Q: How can a small protein cover a site that mixes oily side chains with charged groups and exposed backbone?

A: It has to shield the oily parts from water without leaving polar groups short of partners. Here that problem is posed by a mostly helical site on a transposase IS116/IS110/IS902 C-terminal domain-containing protein from Lactobacillaceae. All structures and binding outcomes here are predictions, with no measurements behind them.

Q: The target sequence is: MESYNKEIAYIQSKLIKTAVGLDDFKVISSIPGAGQLNSALLLGFTGDIARFDNYKQLNAFLGLDLNRYQSGKYIKGDTINRRGSSQGRAVETDMIRSMLRNQGKIQNHLIDYYYKLKKPPFNKHDKVALIACANHLNRTIINLVHTHQLYNYSKAIH

The starting minibinder, 63 residues long, is: MTEKAKELQEEIKYYYNLLKIVGKELGITAFEVPPGSPTSEEVYEYYKKFFNYIIEYFEEMLK

In silico complex, binder last:
């Protein structure tokens, strides 16, 4: 029991140590609350993020197309994201949830956006708000990767 | 992207999907392994392969 947990923890530590040498990992993990393990997992699924010309291509790759979510009609009982990578989408949803869990200790524009959508006049259902935040996360990631910048809150809110 | 990097990404996807199927049957997620709560030796081997393939992929990217 305890030896298996030590083995997994060791491998996860090695994964993160290897990932810190990658520019895309540095960018993703610089977003407060993204988390090093989830940042490495996301990069493992997407590969080189610079290959995406814009955030809409990354959204499509992850099955986060805005058309289905903007409709609203297809959210209830909807088989959302039948296309694209469900693996990367799950990682990004976990990142958003981690950011929200840490909101008392961290600040980022995705937390701000989540609560904007939950409040009047928008009053979005939780899953709709989380998916919208994941779309916004991809916009942030693509911009930072393409400009070779680490996350900066004051730049992100403009 | 090298042919090796493409092959490694396919292994990453394979083991993630395998872990998702096994995790769903056992009620755990592929992203979280509860401390002190191993499911089975086979599931641990799948986690080890999954993480090691991501490490190999990153090592290939760093070349």
């Amino acid at each position: 029991m305890e030896s298996y947990n030590k083995e997994i923890a060791y491998i996860q530590s090695k994964l993160i140590k290897t990932a810190v040498g990658l520019d895309d990992f540095k960018v993703i993990s610089s977003i407060p609350g993204a988390g090093q393990l989830n940042s490495a997992l996301l990069l493992g699924f997407t590969g080189d993020i610079a290959r995406f010309d814009n955030y809409k291509q990354l959204n499509a790759f992850l099955g986060l197309d805005l058309n289905r979510y903007q409709s609203g009609k297809y959210i209830k009982g909807d088989t959302i994201n039948r296309r694209g990578s469900s693996q990367g989408r799950a990682v990004e949803t976990d990142m958003i949830r981690s950011m929200l869990r840490n909101q008392g200790k961290i600040q980022n524009h995705l937390i701000d956006y989540y609560y904007k959508l939950k409040k009047p006049p928008f009053n979005k259902h939780d899953k709709v708000a989380l998916i919208a935040c994941a779309n916004h996360l991809n916009r942030t990631i693509i911009n930072l990767v393409h400009t070779h910048q680490l996350y900066n809150y004051s730049k992100a809110i403009h | 992207m090298t042919e090796k990097a493409k092959e490694l990404q396919e292994e990453i996807k394979y083991y993630y999907n395998l872990l998702k199927i096994v995790g769903k049957e056992l009620g755990i997620t592929a992203f979280e392994v509860p401390p002190g709560s191993p499911t089975s030796e086979e599931v641990y081997e799948y986690y080890k392969k999954f993480f090691n393939y991501i490490i190999e992929y990153f090592e290939e990217m760093l070349k």

What does the replacement G36S do in the binder?

A: Gly36 sits in a loop, grazing the target's Asn5. Predicted binding is about the same, so the starting design stays. Serine only brushes target Met1 and Asn5, while contacts elsewhere are both gained and lost.

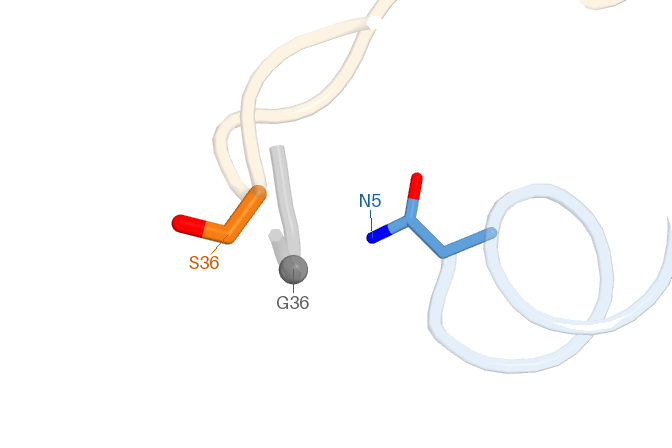
G36S beside target Asn5, with the old residue gray, the new one orange and the target's residues blue. Each close-up shows one of several predicted models, with close polar atoms joined by dashes; the text goes by what most predictions agree on, which may be fewer bonds.

Q: And K20R, in the first helix?

A: Lys20 makes slight contact with target Ser86. The design scores level with the start. Arginine keeps the positive charge but finds no lasting partner.

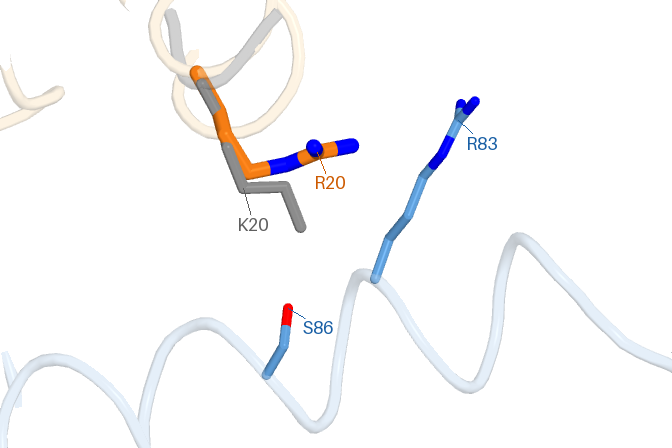
K20R near target Arg83 and Ser86.

Q: What about a larger ring, with F31W?

A: Phe31, in the second helix, rests against target Leu41. The modelled interface is no better or worse. Tryptophan also reaches target Val91, but that extra contact brings no evident benefit.

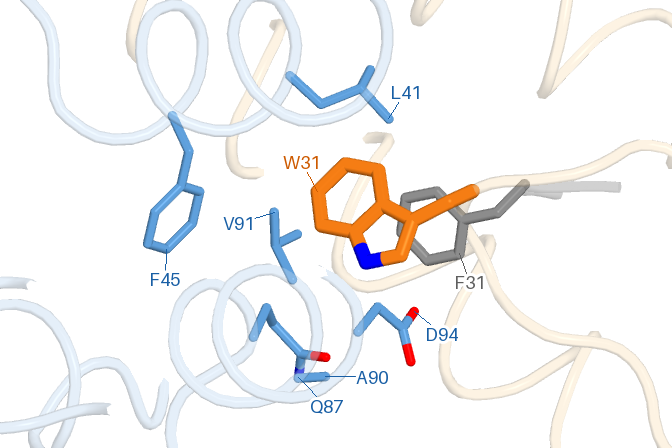
F31W with target Leu41, Phe45 and Val91.

Q: How does M61I fare?

A: Met61, late in the third helix, lies against target Leu22. Predicted binding hardly moves. Isoleucine keeps that contact, suggesting that either hydrophobic shape serves.

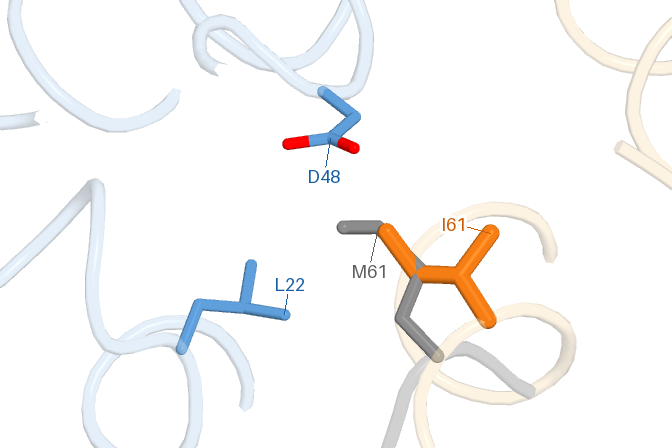
M61I beside target Leu22 and Asp48.

Q: And its neighbor, with L62P?

A: Leu62 covers target Gly21 and Leu22. This design is far less likely to bind, by the model. No reliable bound arrangement emerges. Proline lacks the backbone hydrogen that a helix uses for bonding, so it may distort this end of the binder.

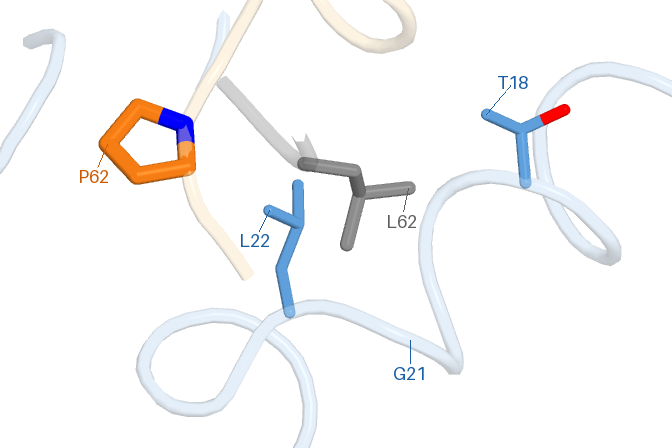
L62P laid onto the earlier pose, near target Thr18, Gly21 and Leu22.

Q: What happens with N52T?

A: Asn52, in the third helix, just reaches target Ile11. The outcome is essentially unchanged, and threonine stays equally peripheral.

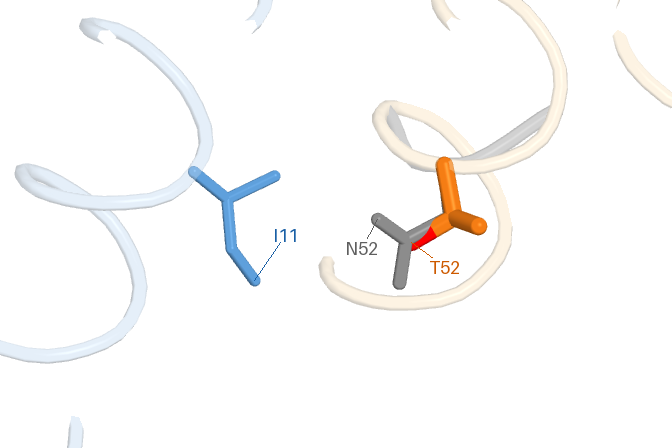
N52T near target Ile11.

Q: What about Y16F+E41Q+Y44H+I54R?

A: In the first helix, Tyr16 contacts target Phe45 and Gln87. In the third, Glu41 meets target Tyr4, Tyr44 lies against target Tyr4 and Ile8 and hydrogen-bonds to Asn5, and Ile54 touches target Leu15. The modelled interface deteriorates relative to the start.

The binder shifts. His44 hydrogen-bonds to target Glu7 and Arg54 to the backbone of target Gly44, while Gln41 keeps its neighbor. However, Phe16 loses target Gln87, and binder Gln9 loses its bonds to the backbone of target Gly44 and Phe45. Putting a charge at a hydrophobic position may contribute, but no replacement can be singled out.

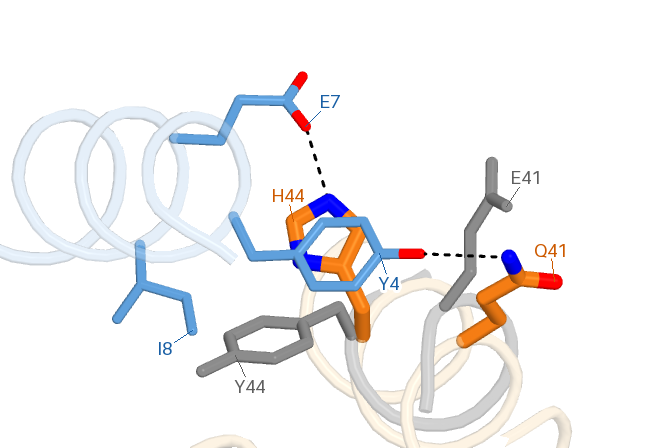
Y44H and E41Q by target Tyr4, Glu7 and Ile8, with the old binder laid onto the new pose.

Q: What does removing a hydroxyl do in Y57F?

A: Tyr57, in the third helix, sits against target Gly47. Predicted binding is stronger, and this becomes the best design so far. Phe57 covers target Gly44 as well, while binder Lys13 gains contact with target Phe45 and binder Met61 with target Asp48. Glycines leave the backbone accessible, and a less polar ring may settle there more easily.

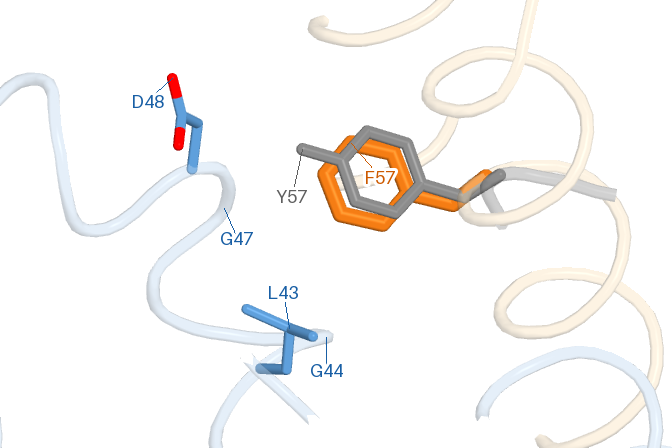
Y57F with target Leu43, Gly44, Gly47 and Asp48.

Q: With Phe57 in place, what does P35K do?

A: Pro35, in the second helix, has no regular target partner. The design scores alongside the best so far and is not kept. Lysine merely skims target Asn5.

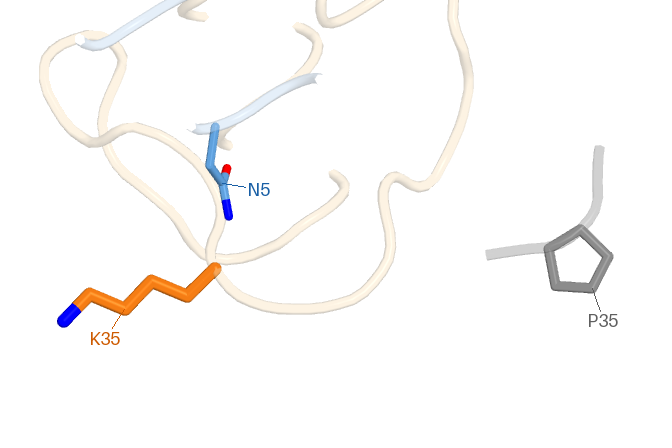
P35K near target Asn5, with the old binder laid onto the new pose.

Q: And F57L?

A: Phe57 spans target Gly44 and Gly47. Predicted binding is similar, so phenylalanine stays. Leucine retains the Gly44 contact, which suggests that nonpolar character matters more here than an aromatic ring.

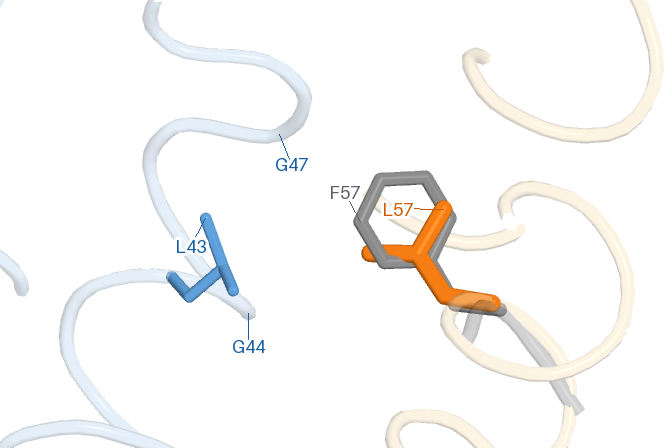
F57L beside target Leu43, Gly44 and Gly47.

Q: Does A5L change anything?

A: Ala5, in the first helix, makes no consistent contact with the target. The modelled interface holds steady. Leucine makes none either, probably lying too far away.

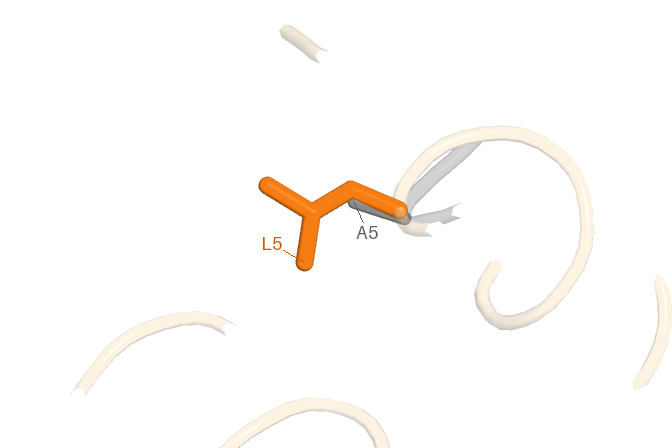
A5L, with no target residue close enough to draw.

Q: How about E32Y?

A: Glu32, in the second helix, lacks a stable target contact. The design is about as likely to bind, by the model. Tyrosine finds no partner despite its size.

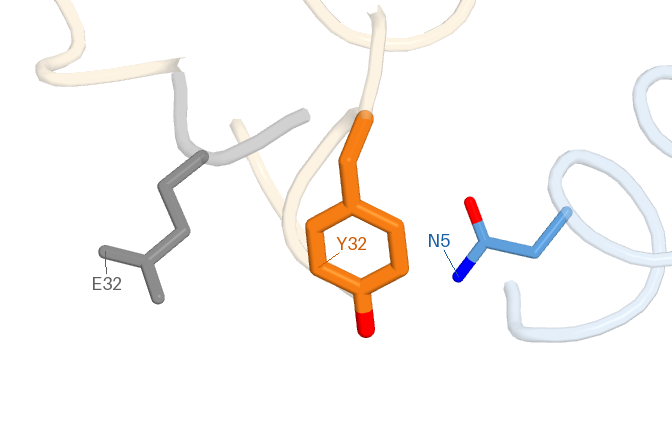
E32Y near target Asn5, with the old binder laid onto the new pose.

Q: What comes of Q9L+Y44I+F58Y+L62W?

A: Gln9 bonds to the backbone of target Gly44 and Phe45. Tyr44 contacts target Tyr4 and Ile8, and now hydrogen-bonds to Glu7. Phe58 nestles among target Leu15, Ala19, Leu22, Ala40 and Leu43, and Leu62 meets target Gly21 and Leu22. The design scores far below the best so far.

The binder cannot be placed with confidence, so its new contacts are unknown. Leucine cannot make glutamine's side-chain hydrogen bonds, and a hydroxyl may suit Phe58's oily pocket poorly, but the effects cannot be separated.

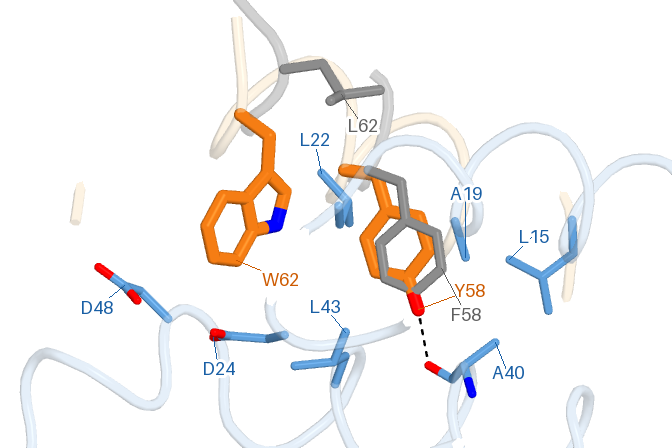
F58Y and L62W with target residues including Leu15, Ala19, Leu22 and Leu43.

Q: And reversing a charge, with E32K?

A: Glu32 has no persistent partner on the target. Predicted binding stays much the same. Lysine remains unengaged too, consistent with a position outside the interface.

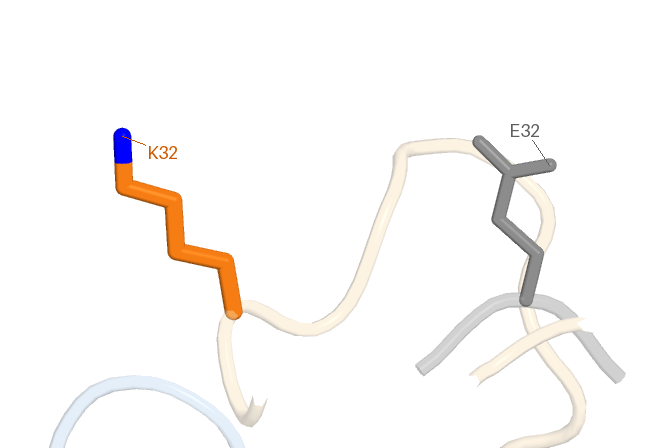
E32K, with the old binder laid onto the new pose and no target residue near enough to draw.

Q: What about Y44E+K48L+F51V+I55Y, all in the third helix?

A: Tyr44 contacts target Tyr4, Glu7 and Ile8, and Lys48 meets target Ile11. Phe51 fits among target Ile11, Gln12, Leu15 and Leu41, while Ile55 touches target Lys14 and Leu15. Predicted binding is much weaker.

The pose moves. Leu48 and Tyr55 find new neighbors, but Glu44 keeps only target Tyr4, and Val51 only target Ile11 and Leu15. Lost aromatic bulk and an acid near target Glu7 are plausible causes, though neither is isolated.

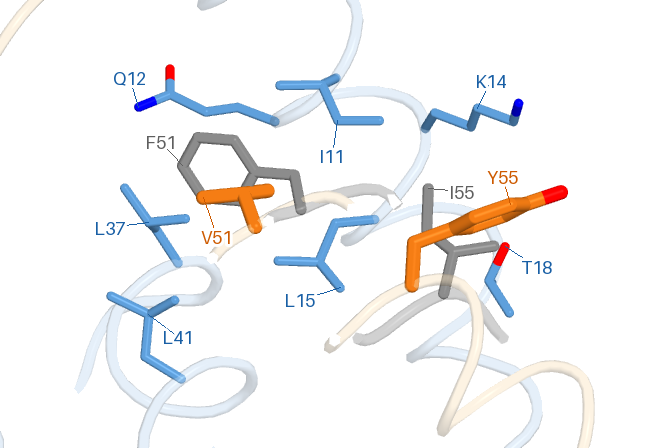
F51V and I55Y with target Ile11, Lys14, Leu15 and Leu41.

Q: How does Y16R compare?

A: Tyr16 leans on target Phe45 and Gln87. The design is less likely to bind, by the model. Arginine reaches both, but other contacts disappear, including binder Gln9's bond to the backbone of target Phe45. A flexible, charged chain may support this patch less well than a ring.

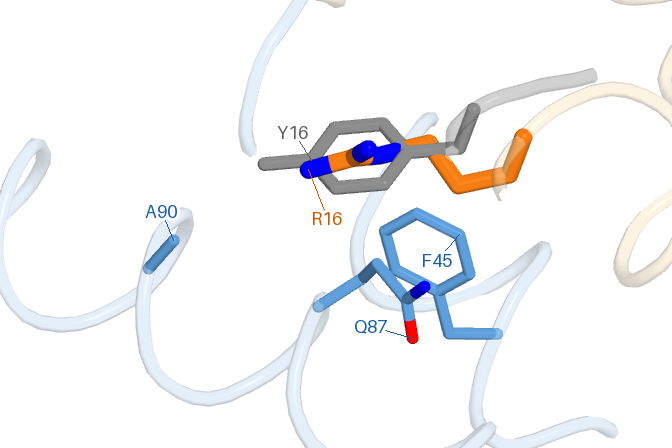
Y16R beside target Phe45, Gln87 and Ala90.

Q: And P38V, in the loop?

A: Pro38 has no sustained contact with the target. The modelled interface improves, so this replacement joins Y57F in the best design so far. Val38 lies against target Tyr4, Asn5 and Ile8, and the backbones of Val38 and binder Ser37 hydrogen-bond to that Asn5. Removing proline frees a backbone NH and may let the loop approach the target.

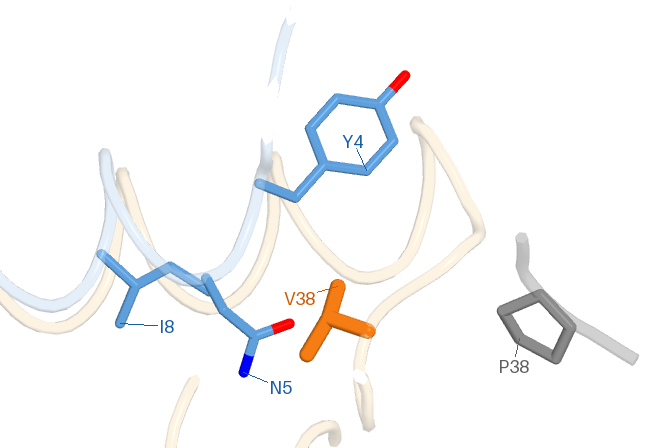
P38V by target Tyr4, Asn5 and Ile8, with the old binder laid onto the new pose.

Q: What does F31E+P34I+P35K+Y47K do from there?

A: In the second helix, Phe31 now touches target Leu41 and Val91, Pro34's backbone bonds to target Asn5, and Pro35 grazes that same residue. Tyr47, in the third helix, meets target Ile8. The design scores above the best so far, and all four replacements carry forward.

Glu31 sits against target Ala90 and Asp94, Ile34 takes over target Leu41, and Lys47 keeps target Ile8. Lys35 forms a salt bridge with target Asp94, though close to the target's positive Arg101. Some contacts with target Asn5 and Ile8 are lost. The new packing and charge pairing may outweigh those costs, but P35K alone is neutral in an earlier design, so any benefit from it probably depends on its surroundings.

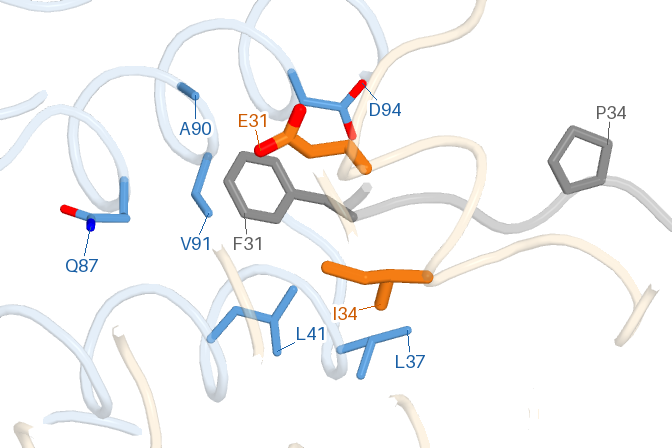
F31E and P34I by target Leu41, Ala90 and Asp94, with the old binder laid onto the new pose.

Q: And L62A?

A: Leu62 still covers target Gly21 and Leu22. Predicted binding is about equal, and leucine stays. Alanine only brushes target Leu22, so proline's effect here more likely reflects backbone disruption than lost packing.

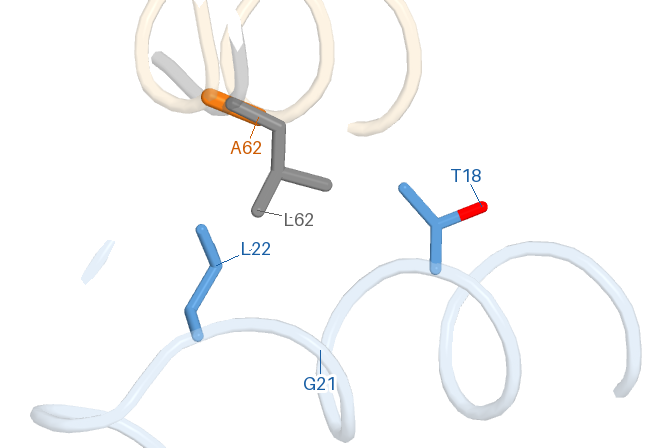
L62A near target Thr18, Gly21 and Leu22.

Q: Which design is best overall?

A: It carries F31E+P34I+P35K+P38V+Y47K+Y57F. Its predicted binding is far stronger than the start's, and its interface is modelled with confidence.

Its sequence is: MTEKAKELQEEIKYYYNLLKIVGKELGITAEEVIKGSVTSEEVYEYKKKFFNYIIEFFEEMLK

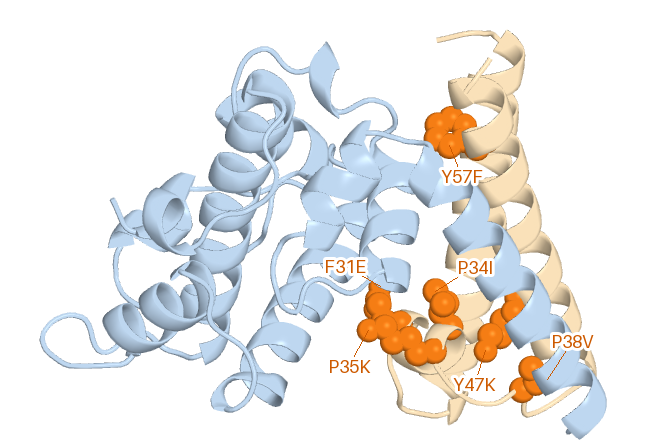
The final complex, with the target pale blue, the binder pale orange and side chains that differ from the start as orange spheres.

Q: So what does this target want from a binder?

A: The predictions favor a hydrophobic face on the third helix. Binder Phe50, Phe51, Ile54, Ile55 and Phe58 cover the surface around target Leu15, Leu41 and Phe45, while binder Tyr44 supplies a ring and a hydrogen bond near target Tyr4 and Glu7. Position 57 suits a nonpolar side chain, phenylalanine or leucine, over target Gly44.

Around that core, they favor Gln9 bonding to the target backbone, Tyr16 against target Phe45, and valine at 38 with the loop backbone bonding to target Asn5. Hydrophobic Ile34 and positive Lys35, facing target Leu41 and Asp94, are supported only as a group with Glu31 and Lys47.

They disfavor proline at 62, arginine at 16, and the combinations that shrink the core aromatics or add polarity at 54 or 58, although blame within those combinations is uncertain. The replacements at peripheral positions 5, 20, 32, 36 and 52 make little predicted difference.